Nanobody designs against a bacterial DUF1330 domain-containing protein

The target is a bacterial DUF1330 domain-containing protein, with this sequence: MGVIMRIIQQFDPAYEREFMALEKQFDALEKQRPDYPKGKRMQPISGGEPAHSLIWQYEFPDLETAYQTLNFFSGDDGHEDLFRQQVAFIRLVKIEFYKSLDF

The starting nanobody, numbered sequentially along its chain, was: EVQLVESGGGQVETGGSLRLSCQASGSLDDINLLAWFRQRPGKEREFVATIMRLFDRITYGSSVKGRFTISRDNAKSTVYLQMNSLKPEDTAVYYCYAVTDVGYSWGQGTQVTVSS

This is the structural model for those sequences.
């Protein structure tokens, strides 16, 4: 049974260009490193989240692995450097976990 | 809306220490990200330190790493910034910042002045 982790961040709309430039750098870092999950990035078209949101999601084999990945991010210098720059633009953050249903 | 009140600012000589406090109006368990920022004279607001609620992830700005320590006391709904080995370039208004799953808040700031 897989677990989808979804990280939802609302950013200040006045800084959308800056926020997205940082997200491109996060994406590049993830693609260069075999030890990083290659999450999917999405913006809402409709639904419960406003348009000025960035959603990153990835499916892990279980919840423990998802938690270990969050701990891993906090120890990585490249990830921390980008996060330091991004914090000022974050206006809301949610982390959600979903069970993948096997029908 | 979470309200944030900073305190502990003041004047101190180079090499000295100060501890800033940021008291939140509600439980820290409702705050996903707590951070300190500062605004030096003539500069834009810059990142100092953060604690994320999930796993107590702590991140420091490169200019303060090793000198400043962020911490929290959930019972007092308070976040601290211990500032050691202070330098004149640390002179700034220090702001507490909180992000929840419904919004964000800035404190009103506390002045730190480091004299030669």
């Amino acid at each position: 049974m897989g677990v989808i982790m979804r990280i939802i961040q609302q950013f200040d709309p006045a800084y959308e260009r800056e926020f997205m430039a940082l997200e491109k750098q996060f994406d590049a870092l993830e693609k260069q490193r075999p030890d990083y999950p290659k999450g999917k990035r999405m913006q809402p078209i409709s639904g419960g989240e406003p348009a000025h949101s960035l959603i990153w999601q990835y499916e892990f084999p279980d919840l423990e692995t998802a938690y270990q990945t969050l701990n891993f991010f906090s120890g990585d210098d490249g990830h921390e450097d980008l996060f330091r720059q991004q914090v000022a633009f974050i206006r809301l953050v949610k982390i959600e976990f979903y069970k993948s249903l096997d029908f | 809306e979470v309200q944030l009140v900073e305190s502990g600012g003041g004047q101190v000589e180079t090499g000295g220490s100060l501890r800033l406090s940021c008291q939140a109006s509600g439980s820290l368990d409702d705050i996903n990200l707590l951070a300190w920022f500062r605004q030096r004279p003539g500069k834009e607001r810059e990142f100092v330190a953060t604690i994320m609620r999930l796993f107590d992830r702590i991140t420091y700005g490169s200019s303060v790493k090793g000198r400043f320590t962020i911490s929290r006391d959930n019972a007092k709904s308070t976040v601290y910034l211990q500032m050691n080995s202070l330098k004149p370039e640390d002179t700034a208004v220090y702001y507490c910042y909180a992000v929840t799953d419904v919004g964000y808040s800035w404190g009103q700031g506390t002045q730190v002045t480091v004299s030669s």

All structures and binding effects described here were computed, and none was observed in an experiment.

The first candidate made the replacements D56→S + R57→I in the nanobody's CDR2. D56 had no steady partner, while R57 lay against the target's S74 and hydrogen-bonded to H79 and the F73 backbone. Computed binding went up sharply, and this became the running best. S56 formed hydrogen bonds with the target's N71 and S74, and I57 rested on S74, E80 and F83. Nearby, the binder's F55 traded Y67 for I7, and L54 traded L70 for V93. A compact hydrophobic group probably suited the F83 surface better than arginine, although the serine may share the credit.

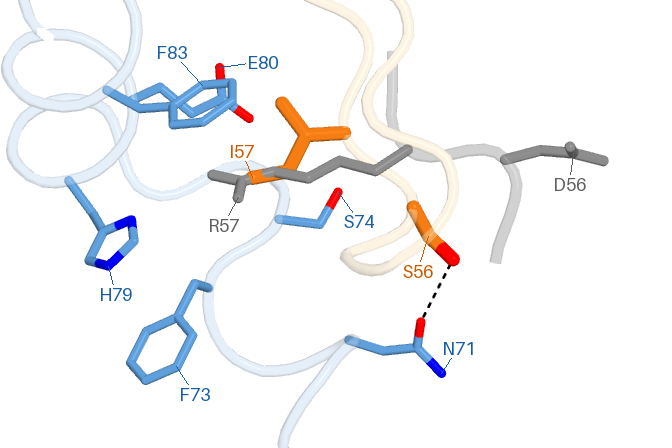
D56→S + R57→I near the target's N71, S74, E80 and F83, with old side chains gray, new ones orange and target residues blue. Each close-up shows one of several predicted models, with close polar atoms joined by dashes; some don't hold up in repeat predictions, and the text doesn't count them.

Next came L33→I in CDR1, where the leucine had touched F83 and V87 on a target helix. The candidate ranked better and was carried forward. I33 faced the target's I90 and V93 instead, while the binder's M52 picked up V87 and F55 picked up F83. The different branching seems to have let these hydrophobic side chains share the surface more effectively.

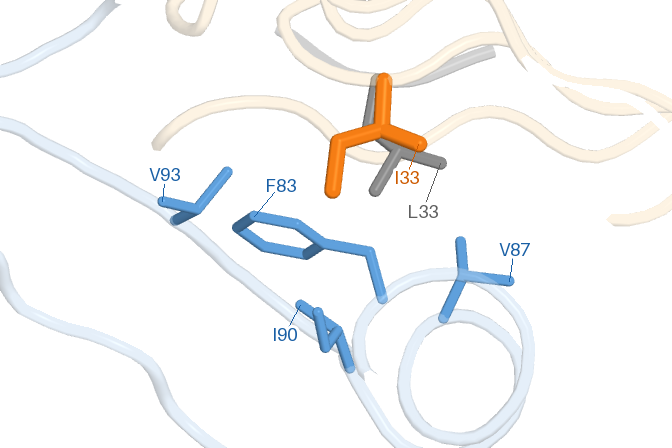
L33→I beside the target's F83, V87, I90 and V93.

In CDR3, D101→G + Y104→L replaced an aspartate that lay against the target's K94 and a tyrosine that met R91 through both contact and a backbone hydrogen bond. The pair was predicted to impair binding severely. No reliable bound arrangement emerged, so there were no new contacts to interpret. Extra flexibility from glycine or loss of the aromatic ring could have been responsible.

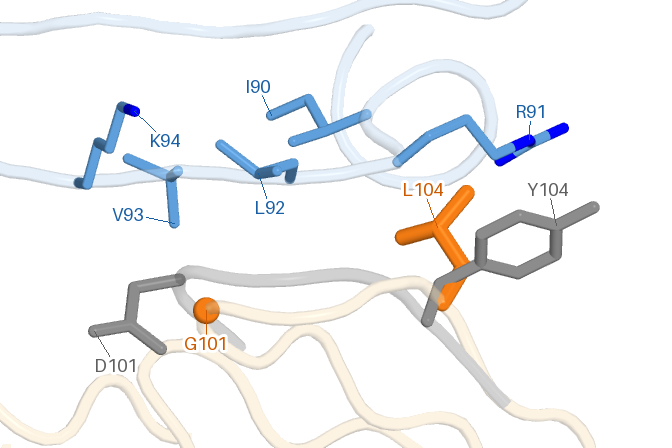
D101→G + Y104→L overlaid on the earlier pose, near the target's R91 and K94.

L54→F + I57→R changed CDR2 residues that had touched the target's V93 and I95, and E80 and F83, respectively. This candidate ranked far worse. F54 kept I95 but exchanged V93 for L70. R57 recovered its hydrogen bond to H79 while leaving F83, which the binder's F55 also lost. That fitted a preference for hydrophobic cover over F83, though the bulkier residue at 54 may also have hurt.

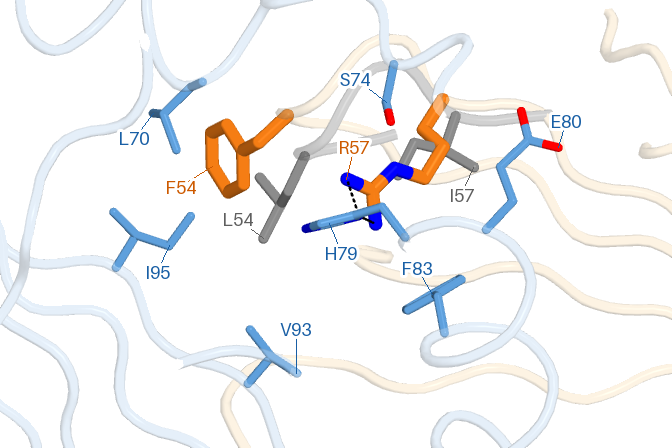
L54→F + I57→R among the target's L70, H79, F83, V93 and I95.

Two aromatic residues changed in F55→T + Y104→W. F55 had spanned the target's I7, L70 and F83, and Y104 had run alongside R91. Computed binding fell steeply. T55 reached only L70, and W104 touched R91 without the backbone hydrogen bond. Threonine was probably too small to fill the space left by the ring, but its cost could not be separated from that of tryptophan.

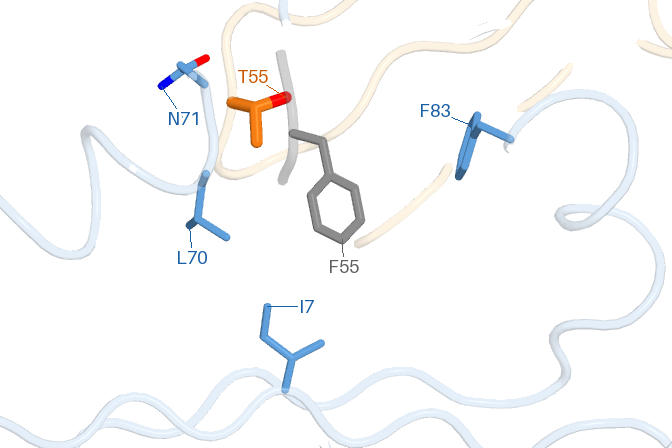
F55→T with the target's I7, L70, N71 and F83.

Y97→H + Y104→H addressed the CDR3 tyrosines that both hydrogen-bonded to the target's R91, with Y97 also bonding to the I90 backbone. The result ranked much worse, and the complex could not be modelled with confidence. Histidine is shorter than tyrosine and may have been unable to reach the same partners.

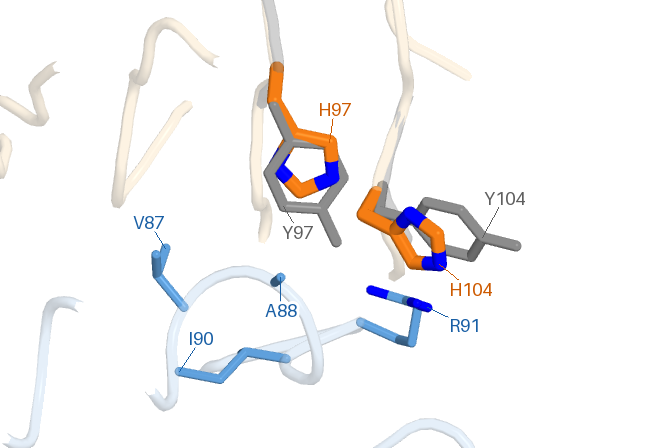
Y97→H + Y104→H overlaid on the earlier pose, near the target's I90 and R91.

The candidate T100→V + Y104→I altered residues whose backbones paired with the target strand at V93 and R91, respectively. Predicted binding went down heavily, with no dependable placement of the nanobody. Both new residues could in principle make the same backbone bonds, so the side chains presumably mattered for loop shape or for covering R91. Every replacement of Y104 had fared badly, but always with a second change.

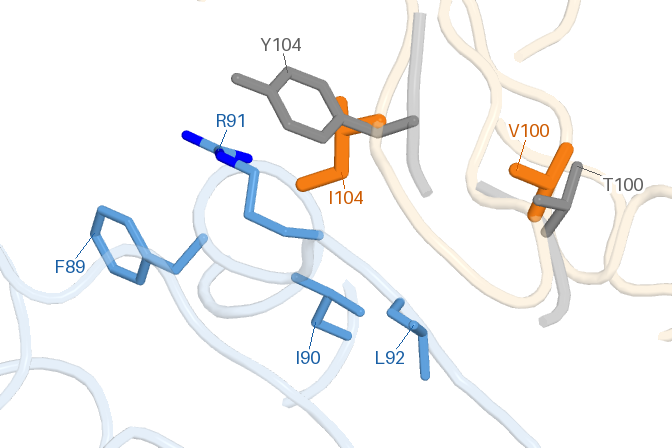
T100→V + Y104→I overlaid on the earlier pose, beside the target's I90, R91 and L92.

Back in CDR1, N32→D + I33→N replaced an asparagine hydrogen-bonded to the target's V93 backbone and an isoleucine touching I90 and V93. These replacements were predicted to impair binding greatly, and the binding mode became uncertain. Placing a charge and a polar amide against hydrophobic side chains was a plausible cause.

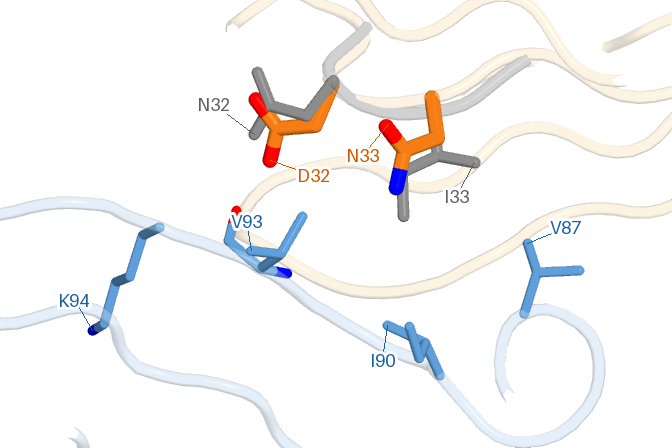
N32→D + I33→N overlaid on the earlier pose, near the target's V87, I90 and V93.

I58→L changed a CDR2 residue that only grazed the target's E80. It ranked worse. Leucine was just as peripheral, but the binder's M52 lost the target's V87. Direct contacts at 58 did not explain the result, which may reflect an effect on the loop's shape.

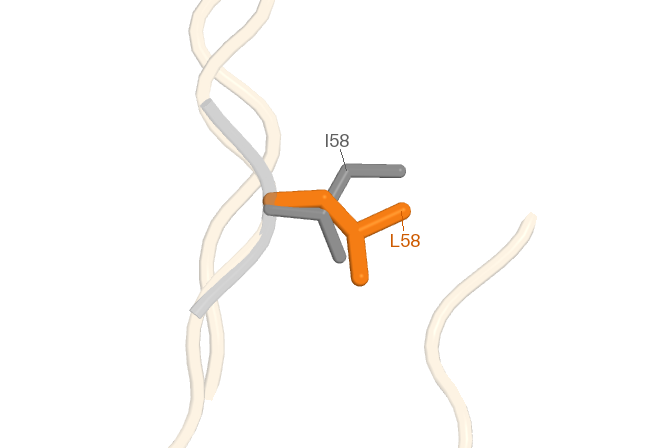
I58→L, with no target residue close enough to be drawn.

With D101→Y, the CDR3 aspartate beside the target's K94 was replaced on its own. Computed binding went down. The tyrosine only skimmed L92, V93 and K94, so its bulk bought little contact. A small acidic residue may be a better neighbor for the lysine, although no salt bridge had been modelled.

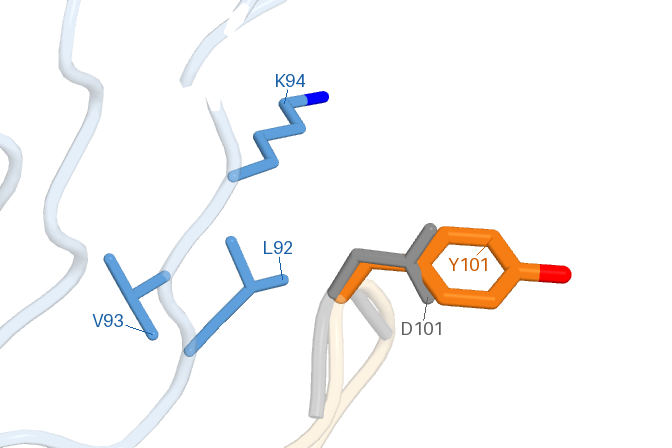
D101→Y next to the target's L92, V93 and K94.

N32→D + L54→M involved two residues touching the target's V93, with N32 also bonding to its backbone and L54 extending to I95. The candidate ranked worse than the running best. M54 preserved leucine's contacts, whereas D32 lost the hydrogen bond. Aspartate lacks asparagine's side-chain donor, which offered a likely explanation without ruling out a cost from methionine.

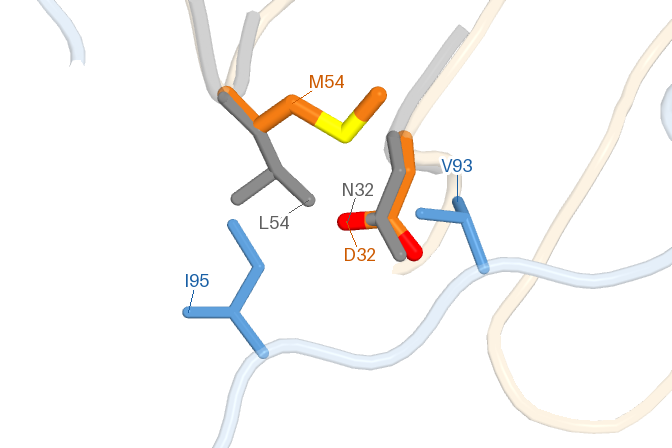
N32→D + L54→M against the target's V93 and I95.

G103→F added a ring where CDR3 had only brushed the target's R91 and L92. This was predicted to impair binding. Contact at 103 stayed marginal, while the binder's Y104 lost its backbone bond to R91 and M52 lost V87. Glycine may have allowed a backbone shape that kept its neighbor paired with the target strand.

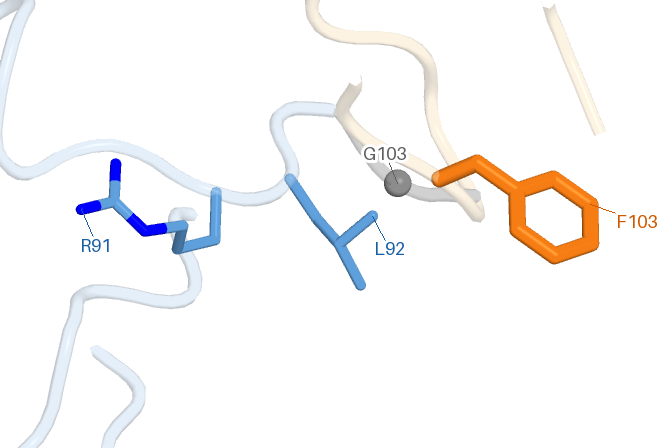
G103→F beside the target's R91 and L92.

I58→K put a positive charge at the CDR2 position that lay just within reach of the target's E80. Computed binding dropped a long way. Lysine found no steady partner, the binder's F55 lost I7 and F83, and M52 lost V87. Together with the leucine result, this suggested that I58 helped position the loop's hydrophobic residues.

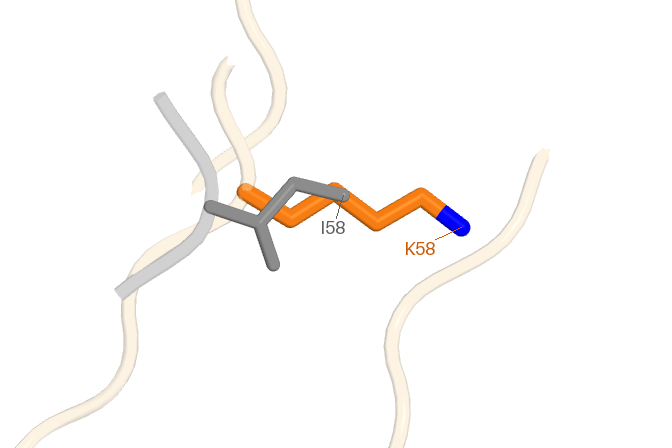
I58→K, with no target residue near enough to appear.

The CDR2 methionine replaced in M52→L had bridged the target's F83 and V87. The candidate ranked worse. L52 retained only F83, and the binder's F55 and I57 both lost that ring, even as I33 and T50 gained it. Methionine's longer, unbranched chain probably fitted this crowded patch more easily.

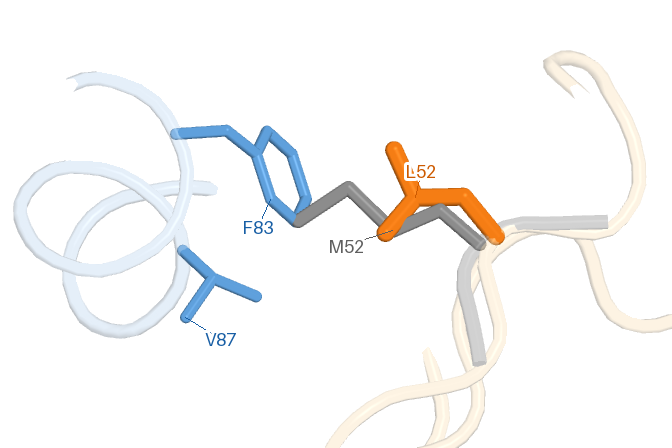
M52→L with the target's F83 and V87.

A35→V + L54→I combined a CDR1 position with no steady target contact and the CDR2 leucine touching V93 and I95. The pair was predicted to improve binding and became the running best. V35 reached the target's V87, I54 kept leucine's partners, and the binder's V99 gained V93, although I33 lost I90 and F37 lost V87. Valine may have filled a small gap, but neither replacement was tested alone.

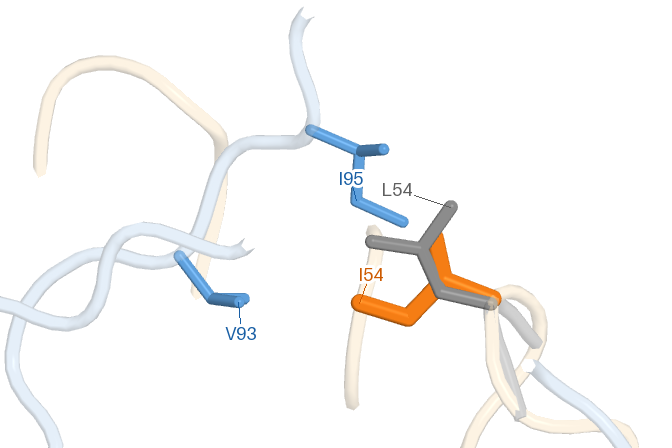
L54→I with the target's V93 and I95.

T59→D changed a CDR2 threonine that touched and hydrogen-bonded to the target's E80 and R84. Computed binding went down. Aspartate formed a salt bridge with R84 but also sat close to the like-charged E80. A neutral hydroxyl could apparently serve both neighbors without that repulsion.

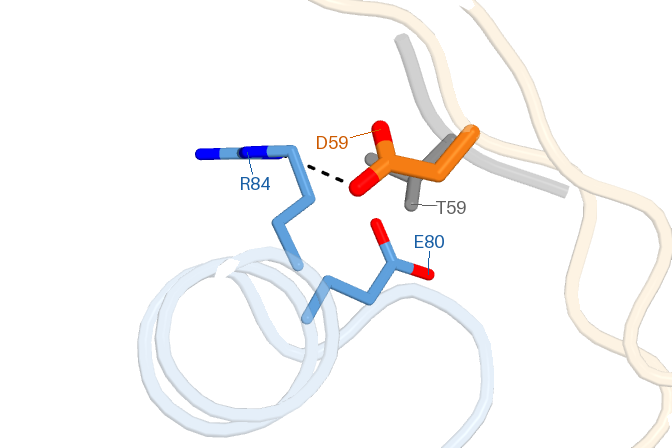
T59→D between the target's E80 and R84.

In I57→F + D101→E, the isoleucine had rested on the target's S74, E80 and F83, and the aspartate on K94. The result ranked worse. Both larger residues kept those partners, but the binder's M52 lost V87, F55 lost F83 and S56 lost its bond to S74. The ring may have crowded CDR2, though glutamate's contribution was unresolved.

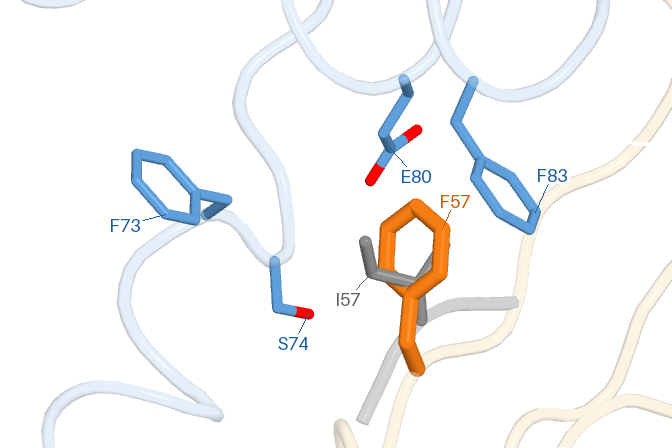
I57→F near the target's F73, S74, E80 and F83.

V99→L + T100→S altered CDR3 where valine touched the target's I90, L92 and V93 and threonine paired with the V93 backbone. The candidate ranked far worse. S100 kept the backbone bond, L99 exchanged L92 for R91, and CDR2 lost several contacts with the target's S74, F83 and V87. Both replacements removed beta-branching, which favors an extended backbone, so a less well-set CDR3 may have shifted the whole nanobody.

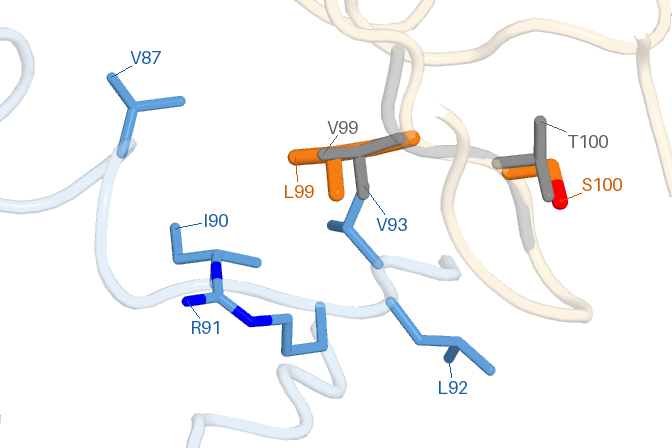
V99→L + T100→S alongside the target's I90, R91, L92 and V93.

D101→I placed a branched hydrophobic residue where aspartate had met the target's K94. It was predicted to impair binding severely, and no trustworthy complex was obtained. Contacts therefore offered no explanation, but the result agreed with the other replacements here in favoring aspartate, perhaps for both charge and loop shape.

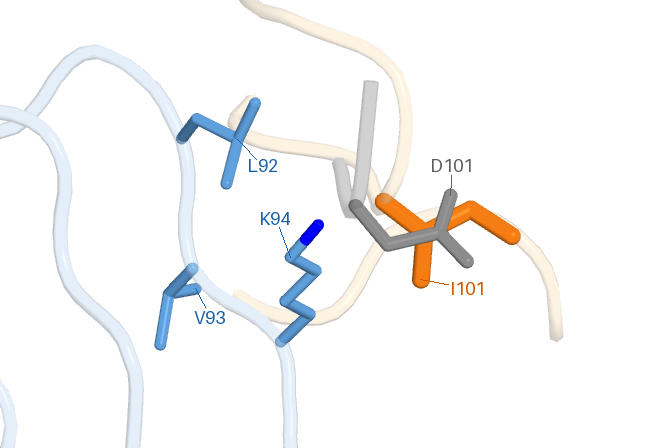
D101→I overlaid on the earlier pose, near the target's L92, V93 and K94.

The best design overall carried L33→I + A35→V + L54→I + D56→S + R57→I. It ranked far better than the start, and its interface was predicted with confidence.

Its sequence was: EVQLVESGGGQVETGGSLRLSCQASGSLDDINILVWFRQRPGKEREFVATIMRIFSIITYGSSVKGRFTISRDNAKSTVYLQMNSLKPEDTAVYYCYAVTDVGYSWGQGTQVTVSS

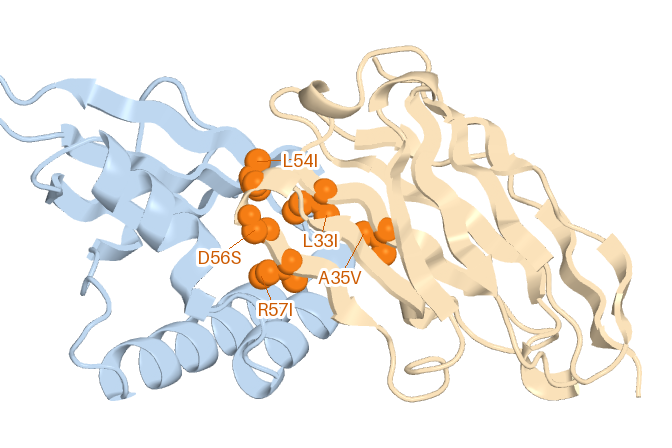
The final complex, with the target pale blue, the binder pale orange and side chains that differ from the start as orange spheres.

The predictions favored closely fitted hydrophobic cover over the target's F83, V87, V93 and I95, extending to I7 and L70. In the binder, that meant compact branched residues at 33, 35, 54 and 57, a flexible methionine at 52 and an aromatic ring at 55. Framework residues F37 and F47 continued the cover over the target's A88, R84 and V87. The preferences at 35 and 54–57 rested on combined replacements and were less certain than those at 33 and 52.

They also favored pairing with the target's R91–K94 strand. The binder's T100 and Y104 supplied backbone bonds, supported by hydrogen bonds from N32 and Y97, hydrophobic contact from V99 and a short acidic D101 beside K94. Small neutral polar residues suited the helical side, with the binder's S56 at S74 and T59 between E80 and R84.

The changes to avoid, on these predictions, were polar or charged groups on the hydrophobic patch, an acid next to the target's E80, and added bulk in CDR3. The binder's I58 and G103 were also best left alone, since replacing either lowered computed binding even though they made almost no contact with the target.